Antibody Fv designs against the NPR1 BTB domain

The starting design was an antibody Fv that sat across helices and adjoining loops of the BTB domain of Malus hupehensis NPR1 (BTB/POZ domain and ankyrin repeat-containing protein). All structures and binding effects described here were predicted by a model, and none is an experimental result.

Target sequence: SDADIVVEGIPVGVHRCILASRSGFFRELFKREKGSSGKEDRPKYCMSDFLPYGDVGYEAFLVFLSYVYTGKLKPSP

Starting design: VH: QVQLQQSGAEVMKPGASVKISCKGTGYTSTFEVYEWVKQRPGHGLERIGEILPFYDVLNYNEKFRGKATFTADKSSKTAYMQLSSLTSEDSAVYYCARFDILVEGEEYWGQGTSVTVSS VL: DVLMTQTPLSLPVSLGDQASISCRSSQSLLDDDGNNFLEWYLQKPGQSPKLLIYKASNRASGVPDRFSGSGSGTDFTLKISRVEAEDLGVYYCFQDYTANATFGGGTKLEIK

Backbone model:
């Protein structure tokens, strides 16, 4: 993994190229929030900063990542 | 309980494009997925693909890549499928279905939209 | 593509009979976690499809217990212990193991 998505204060390691290839939401997020100006070796993206209403739960996010990474319908955690 | 309302029947000429809508109600989940399914007379069901609107995740079955295009309007809770370069083989009933990736065993279906391509 | 073969194509029954429908996939639908990505749907005359069974053996919400699914890997079966009039229609199996998800050809359950 090359970045962290922080959900409920918990970092979740992700591969930006995979997320960007599969999700337009993350593709735009990573374009806008590139770490080119930062000093951090590993970018962090706090999900609460980008959601239109309330936070997504940590467990729910893991199910979503599985869905995006595997392409399988109705994945289980 | 939740019903999906699809747009009405369409009669089209070969080479035209058509856009079918699928409107849901009362949902605020960011994890809802819309599925699209084709059913030709005398044929069974064919899965076209799906869209997860909130995160803009799309998946097309290979047969329909270049034929079908999915979009959605999150504010109106409406999913759309456009079919391009219509031929007589595109004459079918098209269904949408909706589910939440976190909720197993529940799916809601639209009533179907008939598309007829006349030669 | 994963080919889904259903047998029989047509299944005539009397009300109260047991019914059994077979679905065979051209590749395994079993994942590393032990889940079979196989679903069963019923489409009654003039209606949209309705989910009956998911992950090969779990009944969807509101589905009567006379419906049961079984099998693993490439061979799956849907059984109806006592057929009622509301069960008539076309049954489809469906795999969502691959991104190119596919339906079987259907089995029509009809009165003798």
């Amino acid at each position: 993994s090359d970045a962290d998505i922080v959900v409920e204060g918990i970092p979740v390691g992700v591969h930006r190229c995979i997320l960007a290839s599969r999700s337009g939401f993350f593709r735009e997020l990573f374009k806008r929030e590139k770490g080119s100006s930062g000093k951090e070796d590993r970018p962090k993206y706090c999900m609460s900063d980008f959601l239109p209403y309330g936070d997504v739960g940590y467990e729910a996010f893991l199910v979503f990542l599985s869905y995006v990474y595997t392409g399988k319908l109705k994945p289980s955690p | 309980q939740v019903q999906l309302q699809q747009s009405g029947a369409e009669v089209m000429k070969p080479g035209a494009s058509v856009k079918i809508s699928c409107k849901g109600t009362g949902y605020t989940s960011t994890f809802e997925v819309y599925e699209w399914v084709k059913q030709r007379p005398g044929h069974g069901l064919e899965r076209i693909g799906e869209i997860l609107p909130f995160y803009d995740v799309l998946n097309y079955n290979e047969k329909f890549r270049g034929k079908a295009t999915f979009t959605a309007d999150k504010s109106s809770k409406t999913a759309y499928m456009q079919l391009s370069s219509l031929t007589s083989e595109d004459s079918a009933v098209y269904y949408c279905a909706r589910f939440d990736i976190l909720v197993e065993g529940e799916e809601y279906w639209g009533q179907g939209t008939s598309v007829t391509v006349s030669s | 593509d994963v080919l889904m073969t259903q047998t029989p194509l047509s299944l005539p029954v009397s009300l109260g009979d047991q019914a059994s429908i077979s679905c065979r996939s051209s590749q395994s639908l079993l994942d590393d976690d032990g889940n079979n990505f196989l679903e069963w749907y019923l489409q009654k005359p003039g209606q949209s499809p309705k989910l009956l069974i998911y992950k090969a053996s779990n009944r969807a919400s509101g589905v009567p217990d006379r419906f049961s699914g079984s099998g693993s890997g490439t061979d799956f079966t849907l059984k109806i212990s006592r057929v009622e009039a509301e069960d008539l229609g076309v049954y489809y199996c469906f795999q969502d193991y691959t991104a190119n998800a596919t339906f079987g050809g259907g089995t029509k359950l009809e009165i003798k």

Numbering is sequential along each chain, not an antibody scheme. Binder residues are marked VH or VL, and all others belong to the target.

CDR-H2 lay along target S23 to F26. With CDR-H1 and CDR-H3, it also covered a hydrophobic helix face formed by A60, V63, F64 and Y67. VL mainly met the target loop from K72 to S76. Each variant was compared with the baseline, the best design up to that point.

VL K55->S shortened a CDR-L2 residue that hydrogen-bonded to target S76. Predicted binding was unchanged, and the starting design stayed the baseline. Serine made the same bond, so the lysine's charge seemed unnecessary.

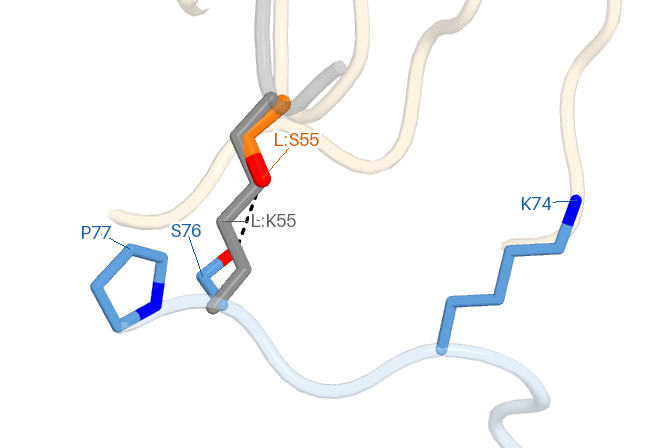
VL K55->S, with the old side chain in gray, the new one in orange and target K74, S76 and P77 in blue. In every panel, a dashed line is a polar contact in that particular model; a bond that most other predictions lack is treated as absent in the text.

VH L58->I and VL A101->G altered residues that only grazed target R22 and L73, respectively. The pair was predicted to be tolerated, without gain. Neither new residue held a steady contact, suggesting that both positions were peripheral.

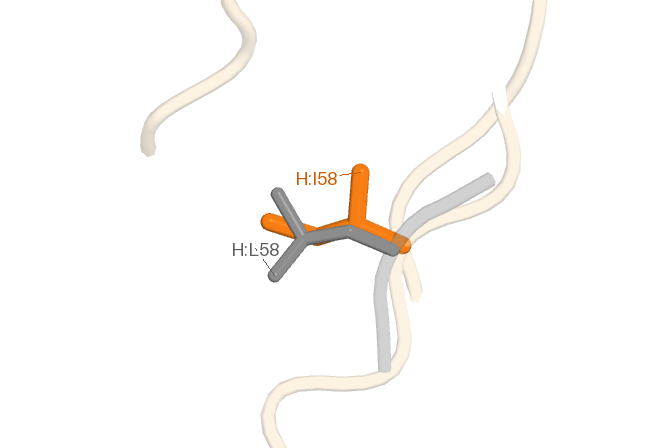
VH L58->I, with no target residue near enough to be drawn.

VH I101->V trimmed a CDR-H3 side chain that rested against target V63, F64 and Y67. The predicted effect was negative. Valine only brushed V63, L73 and P75, and was probably too short to fill the space against the aromatic rings.

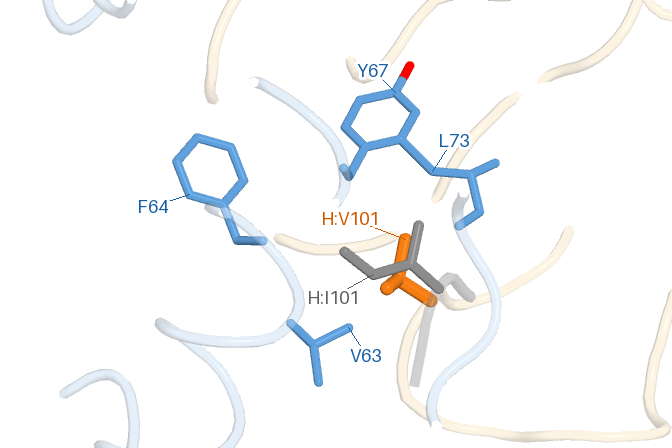
VH I101->V beside target V63, F64, Y67 and L73.

The next variant combined VH Y55->E, VH L102->W and VL N35->S. VH Y55 had nestled among target F25, F26 and F64 and hydrogen-bonded to S23 and F25. VH L102 had touched A60 and V63, and VL N35 had skimmed S76. This variant ranked far lower and could not be placed reliably on the target. A charge among phenylalanines was a plausible cause, though the bulky tryptophan could also have interfered.

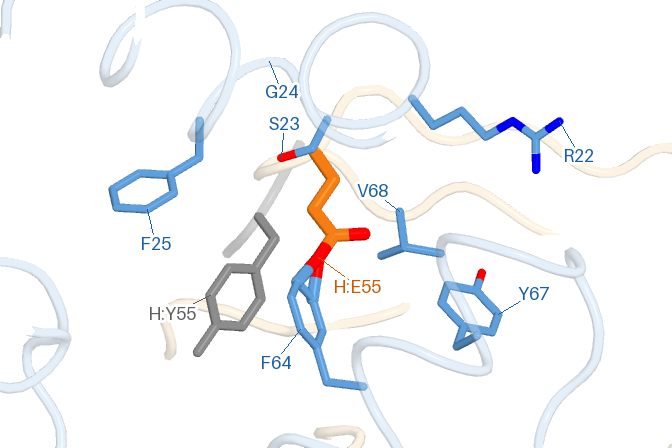
VH Y55->E near target S23, G24, F25 and F64.

VL E39->L removed a salt bridge to target K74. Predicted binding stayed about the same. Leucine found no steady partner, but the pose shifted, bringing VH V33 against Y67 and VL D96 into a salt bridge with K72. These contacts may have offset the loss.

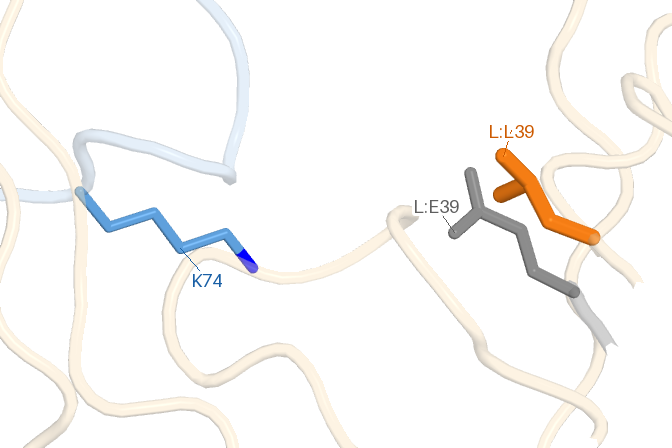
VL E39->L and target K74.

VH E107->D shortened the other acid paired with target K74. The predicted effect was neutral, and the baseline was again retained. Aspartate no longer held the lysine, so either bridge appeared dispensable when the other acid remained.

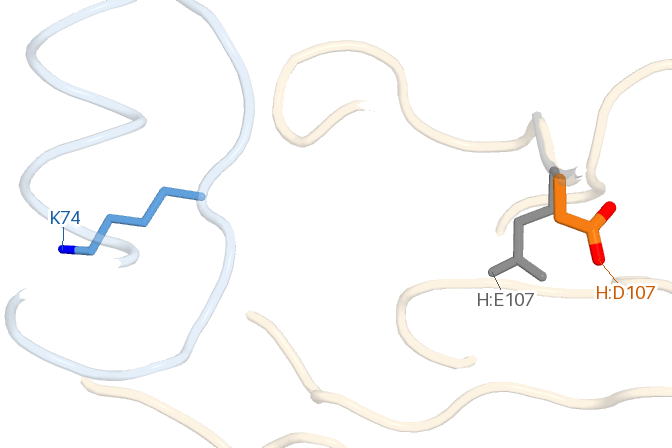
VH E107->D and target K74.

VH E50->Y replaced a CDR-H2 residue that hydrogen-bonded to target Y67 and touched L73. It was predicted to be severely damaging, and no dependable pose emerged. The large ring probably crowded this spot while removing a well-placed hydrogen-bond acceptor.

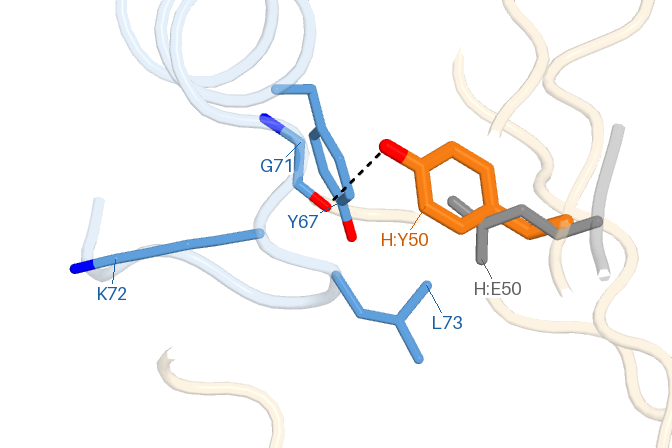
VH E50->Y near target Y67, G71, K72 and L73.

VL D96->L changed a CDR-L3 acid lying against target L73. Predicted binding improved, and this variant became the baseline. Leucine contacted both L73 and K74, although VH I101 lost touch with Y67. A hydrocarbon side chain likely suited L73 and the aliphatic stem of K74 better than a carboxylate had.

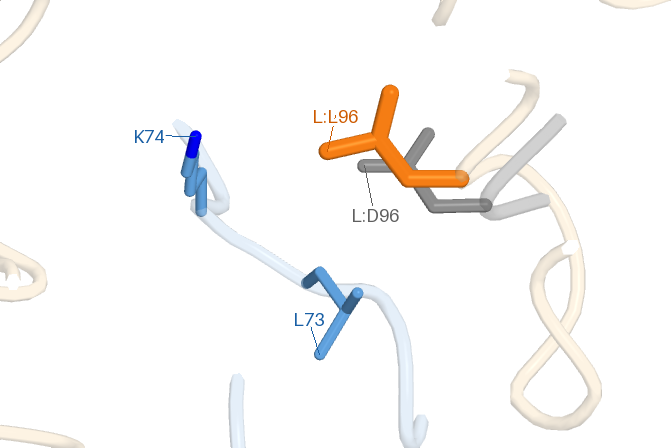
VL D96->L beside target L73 and K74.

VH T30->I, VH Y55->D and VL L96->I were tested together. In this baseline VH T30 had no steady contact, VH Y55 occupied the phenylalanine cluster, and VL L96 met target L73 and K74. The predicted effect was strongly negative, and the pose was uncertain. An acid at VH 55 was again the main suspect, though it was not tested alone.

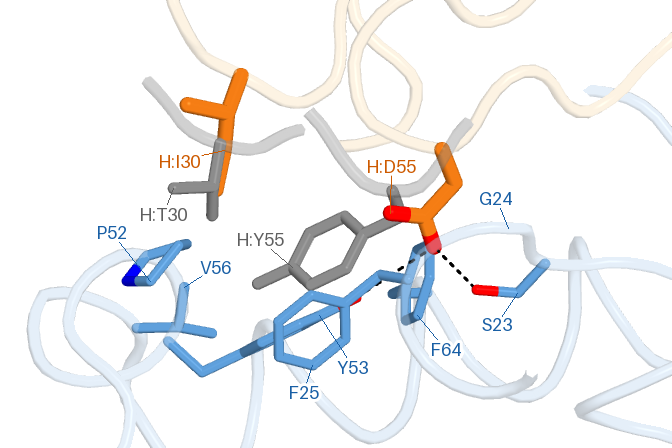
VH Y55->D and VH T30->I, with target S23, F25, Y53 and F64.

VH Y55->H, D56->G and V57->L rewrote the CDR-H2 stretch whose backbone bonded to target G24 and F25, and whose valine touched S23 and Y67. The variant ranked far lower, with no trustworthy placement. A more polar ring, a looser backbone and extra bulk could each have disturbed this close fit.

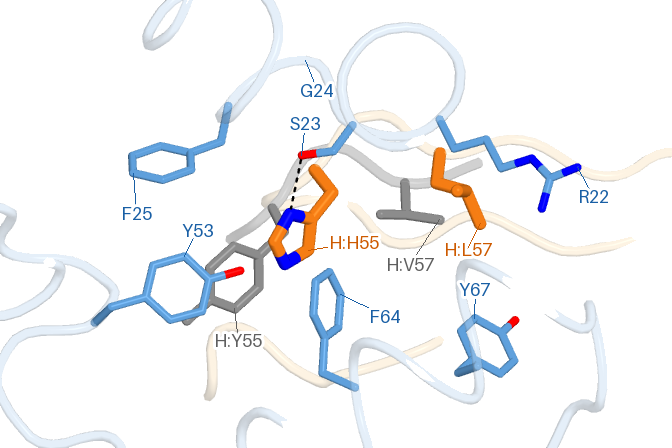
VH Y55->H and VH V57->L, with target R22 to F25, F64 and Y67.

VH Y55->F removed the hydroxyl from the ring among the target phenylalanines, while VH I101->L reshaped a side chain then touching V63 and F64. The combination was predicted to be advantageous and was carried forward. VH F55 kept the aromatic contacts and the bonds to S23 and F25, which used its backbone. VH L101 reached F64 and Y67, and VH V57 gained R22. A less polar ring or a better-fitting leucine could have explained the gain.

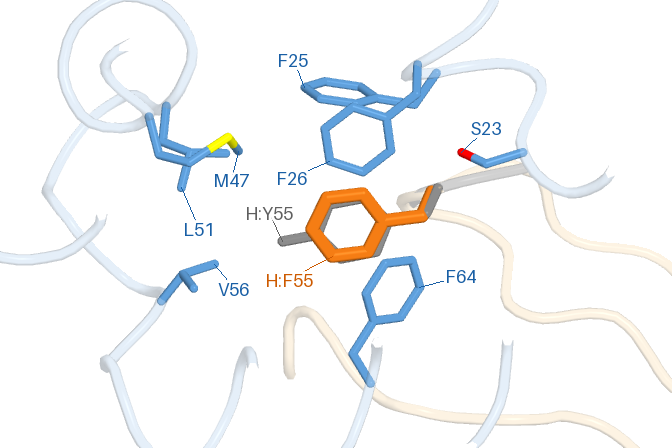
VH Y55->F amid target F25, F26, M47, L51 and F64.

Another variant joined VH V57->L, VH F99->Y and VL Y97->G. VH V57 had touched target R22, S23, F64 and Y67, VH F99 had touched L73 and K74, and VL Y97 had lain along K72. Predicted binding was reduced. VH L57 kept the same partners, but VH Y99 lost L73 and VL G97 hardly reached K72. Losing the ring against that lysine may have contributed.

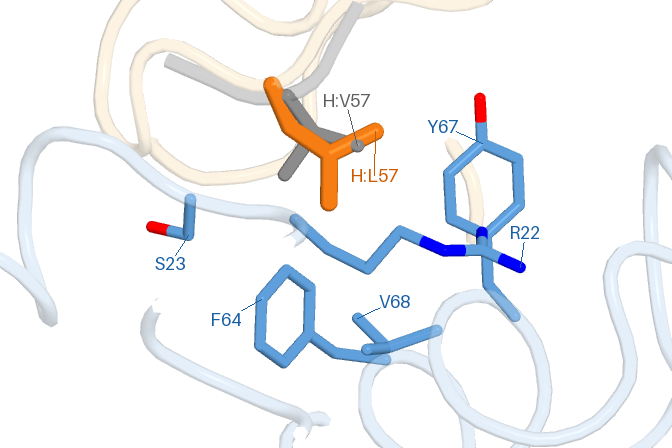
VH V57->L near target R22, S23, F64 and Y67.

VH F99->I and VL F37->I replaced rings that lay against target L73 and K74, and against K72, respectively. The variant ranked level with the baseline and was not kept. Each isoleucine still touched its lysine, and VL D31 gained a salt bridge to K72. Neither position seemed to require an aromatic ring.

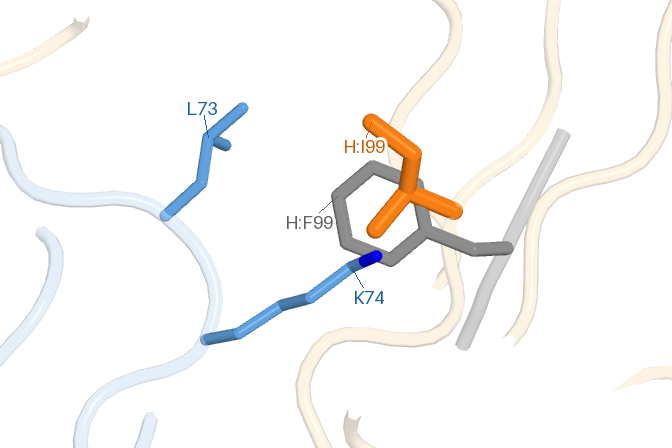
VH F99->I beside target L73 and K74.

VH D56->G removed a side chain resting on target G24, and VL L96->I moved the branch point of the residue against L73 and K74. Together they had a negative predicted effect. Glycine kept the backbone bond to G24 but lost the packing, while isoleucine kept both partners. The lost packing or a floppier loop may have been responsible, but the isoleucine could not be excluded.

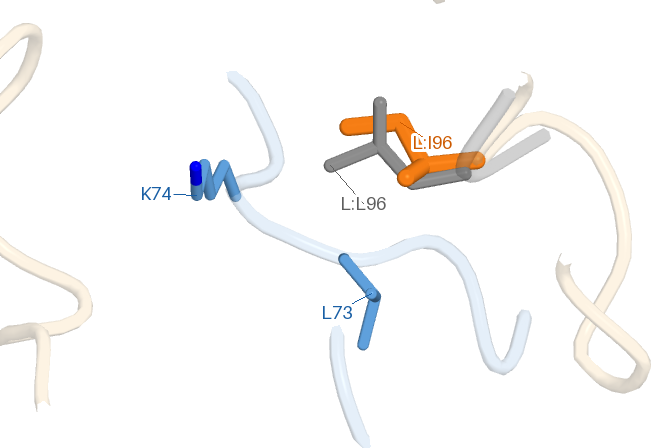
VL L96->I beside target L73 and K74.

VH F54->I, VH F55->T and VL T98->L changed residues that touched target L51, filled the phenylalanine cluster and grazed G71, respectively. Predicted binding was sharply reduced. VH I54 still met L51, and VL L98 had no steady contact. VH T55 retained its backbone bonds and F64 but no longer packed against F25 or F26, suggesting that those bonds could not make up for the missing ring.

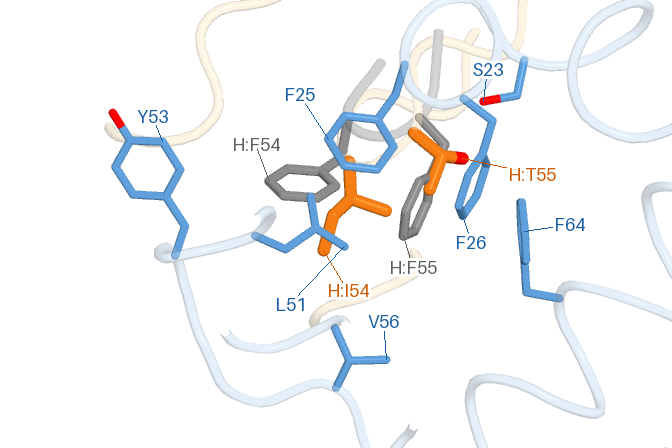
VH F55->T and VH F54->I, with target F25, F26, L51 and F64.

VH V57->Q put a polar side chain where valine met target R22, S23, F64 and Y67. It was predicted to be very damaging. Glutamine formed hydrogen bonds to S23 and the R22 backbone, but neighboring VH F55 lost its own bond to S23 and its contact with F26. The new bonds apparently came at the cost of seating that ring.

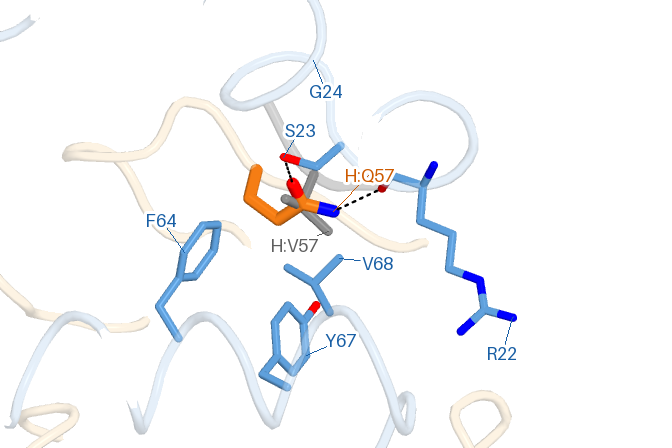
VH V57->Q among target R22, S23, F64 and Y67.

VH E32->I, VH D56->T and VL F37->Y were introduced together. VH E32 had no steady contact, VH D56 lay on target G24, and VL F37 lay on K72. This variant ranked higher and became the baseline. VH I32 remained off the target and the other two kept their partners, while VH F55 gained M47 and L51 and VH F54 gained V56. CDR-H2 may have settled more snugly, but no single substitution could be credited.

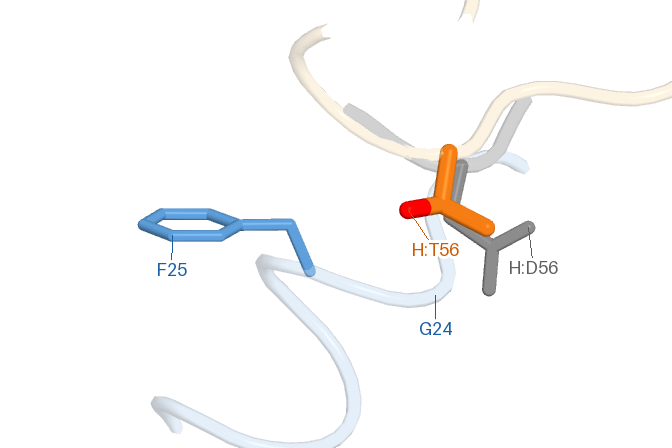
VH D56->T next to target G24 and F25.

That variant was the best overall, with a confidently modelled interface and predicted binding far better than the start. It carried VH E32->I, Y55->F, D56->T and I101->L, plus VL F37->Y and D96->L.

Final design: VH: QVQLQQSGAEVMKPGASVKISCKGTGYTSTFIVYEWVKQRPGHGLERIGEILPFFTVLNYNEKFRGKATFTADKSSKTAYMQLSSLTSEDSAVYYCARFDLLVEGEEYWGQGTSVTVSS VL: DVLMTQTPLSLPVSLGDQASISCRSSQSLLDDDGNNYLEWYLQKPGQSPKLLIYKASNRASGVPDRFSGSGSGTDFTLKISRVEAEDLGVYYCFQLYTANATFGGGTKLEIK

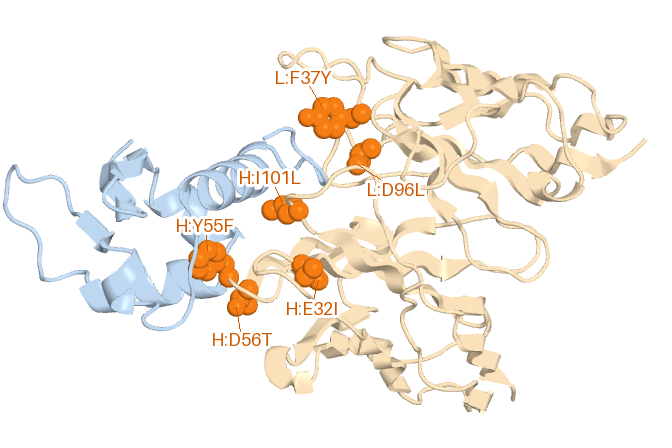
The final complex, with the target in pale blue, the binder in pale orange and side chains that differ from the start as orange spheres.

For this target, the predictions favored an interface centered on CDR-H2. VH 55 was best served by a hydrophobic aromatic ring among target F25, F26 and F64, with backbone bonds holding the loop along S23 to F25. Around it they favored threonine at VH 56, a compact valine at VH 57 and glutamate at VH 50 to bond with Y67. Leucine-sized hydrophobes suited VH 101, against F64 and Y67, and VL 96, against L73. The individual salt bridges to K74 and the lysine at VL 55 mattered less.

The clearest things to avoid were tyrosine at VH 50, glutamine at VH 57 and a shortened side chain at VH 101. Acidic, polar or small residues at VH 55 and glycine at VH 56 or VL 97 were also disfavored, although they were seen only alongside other substitutions.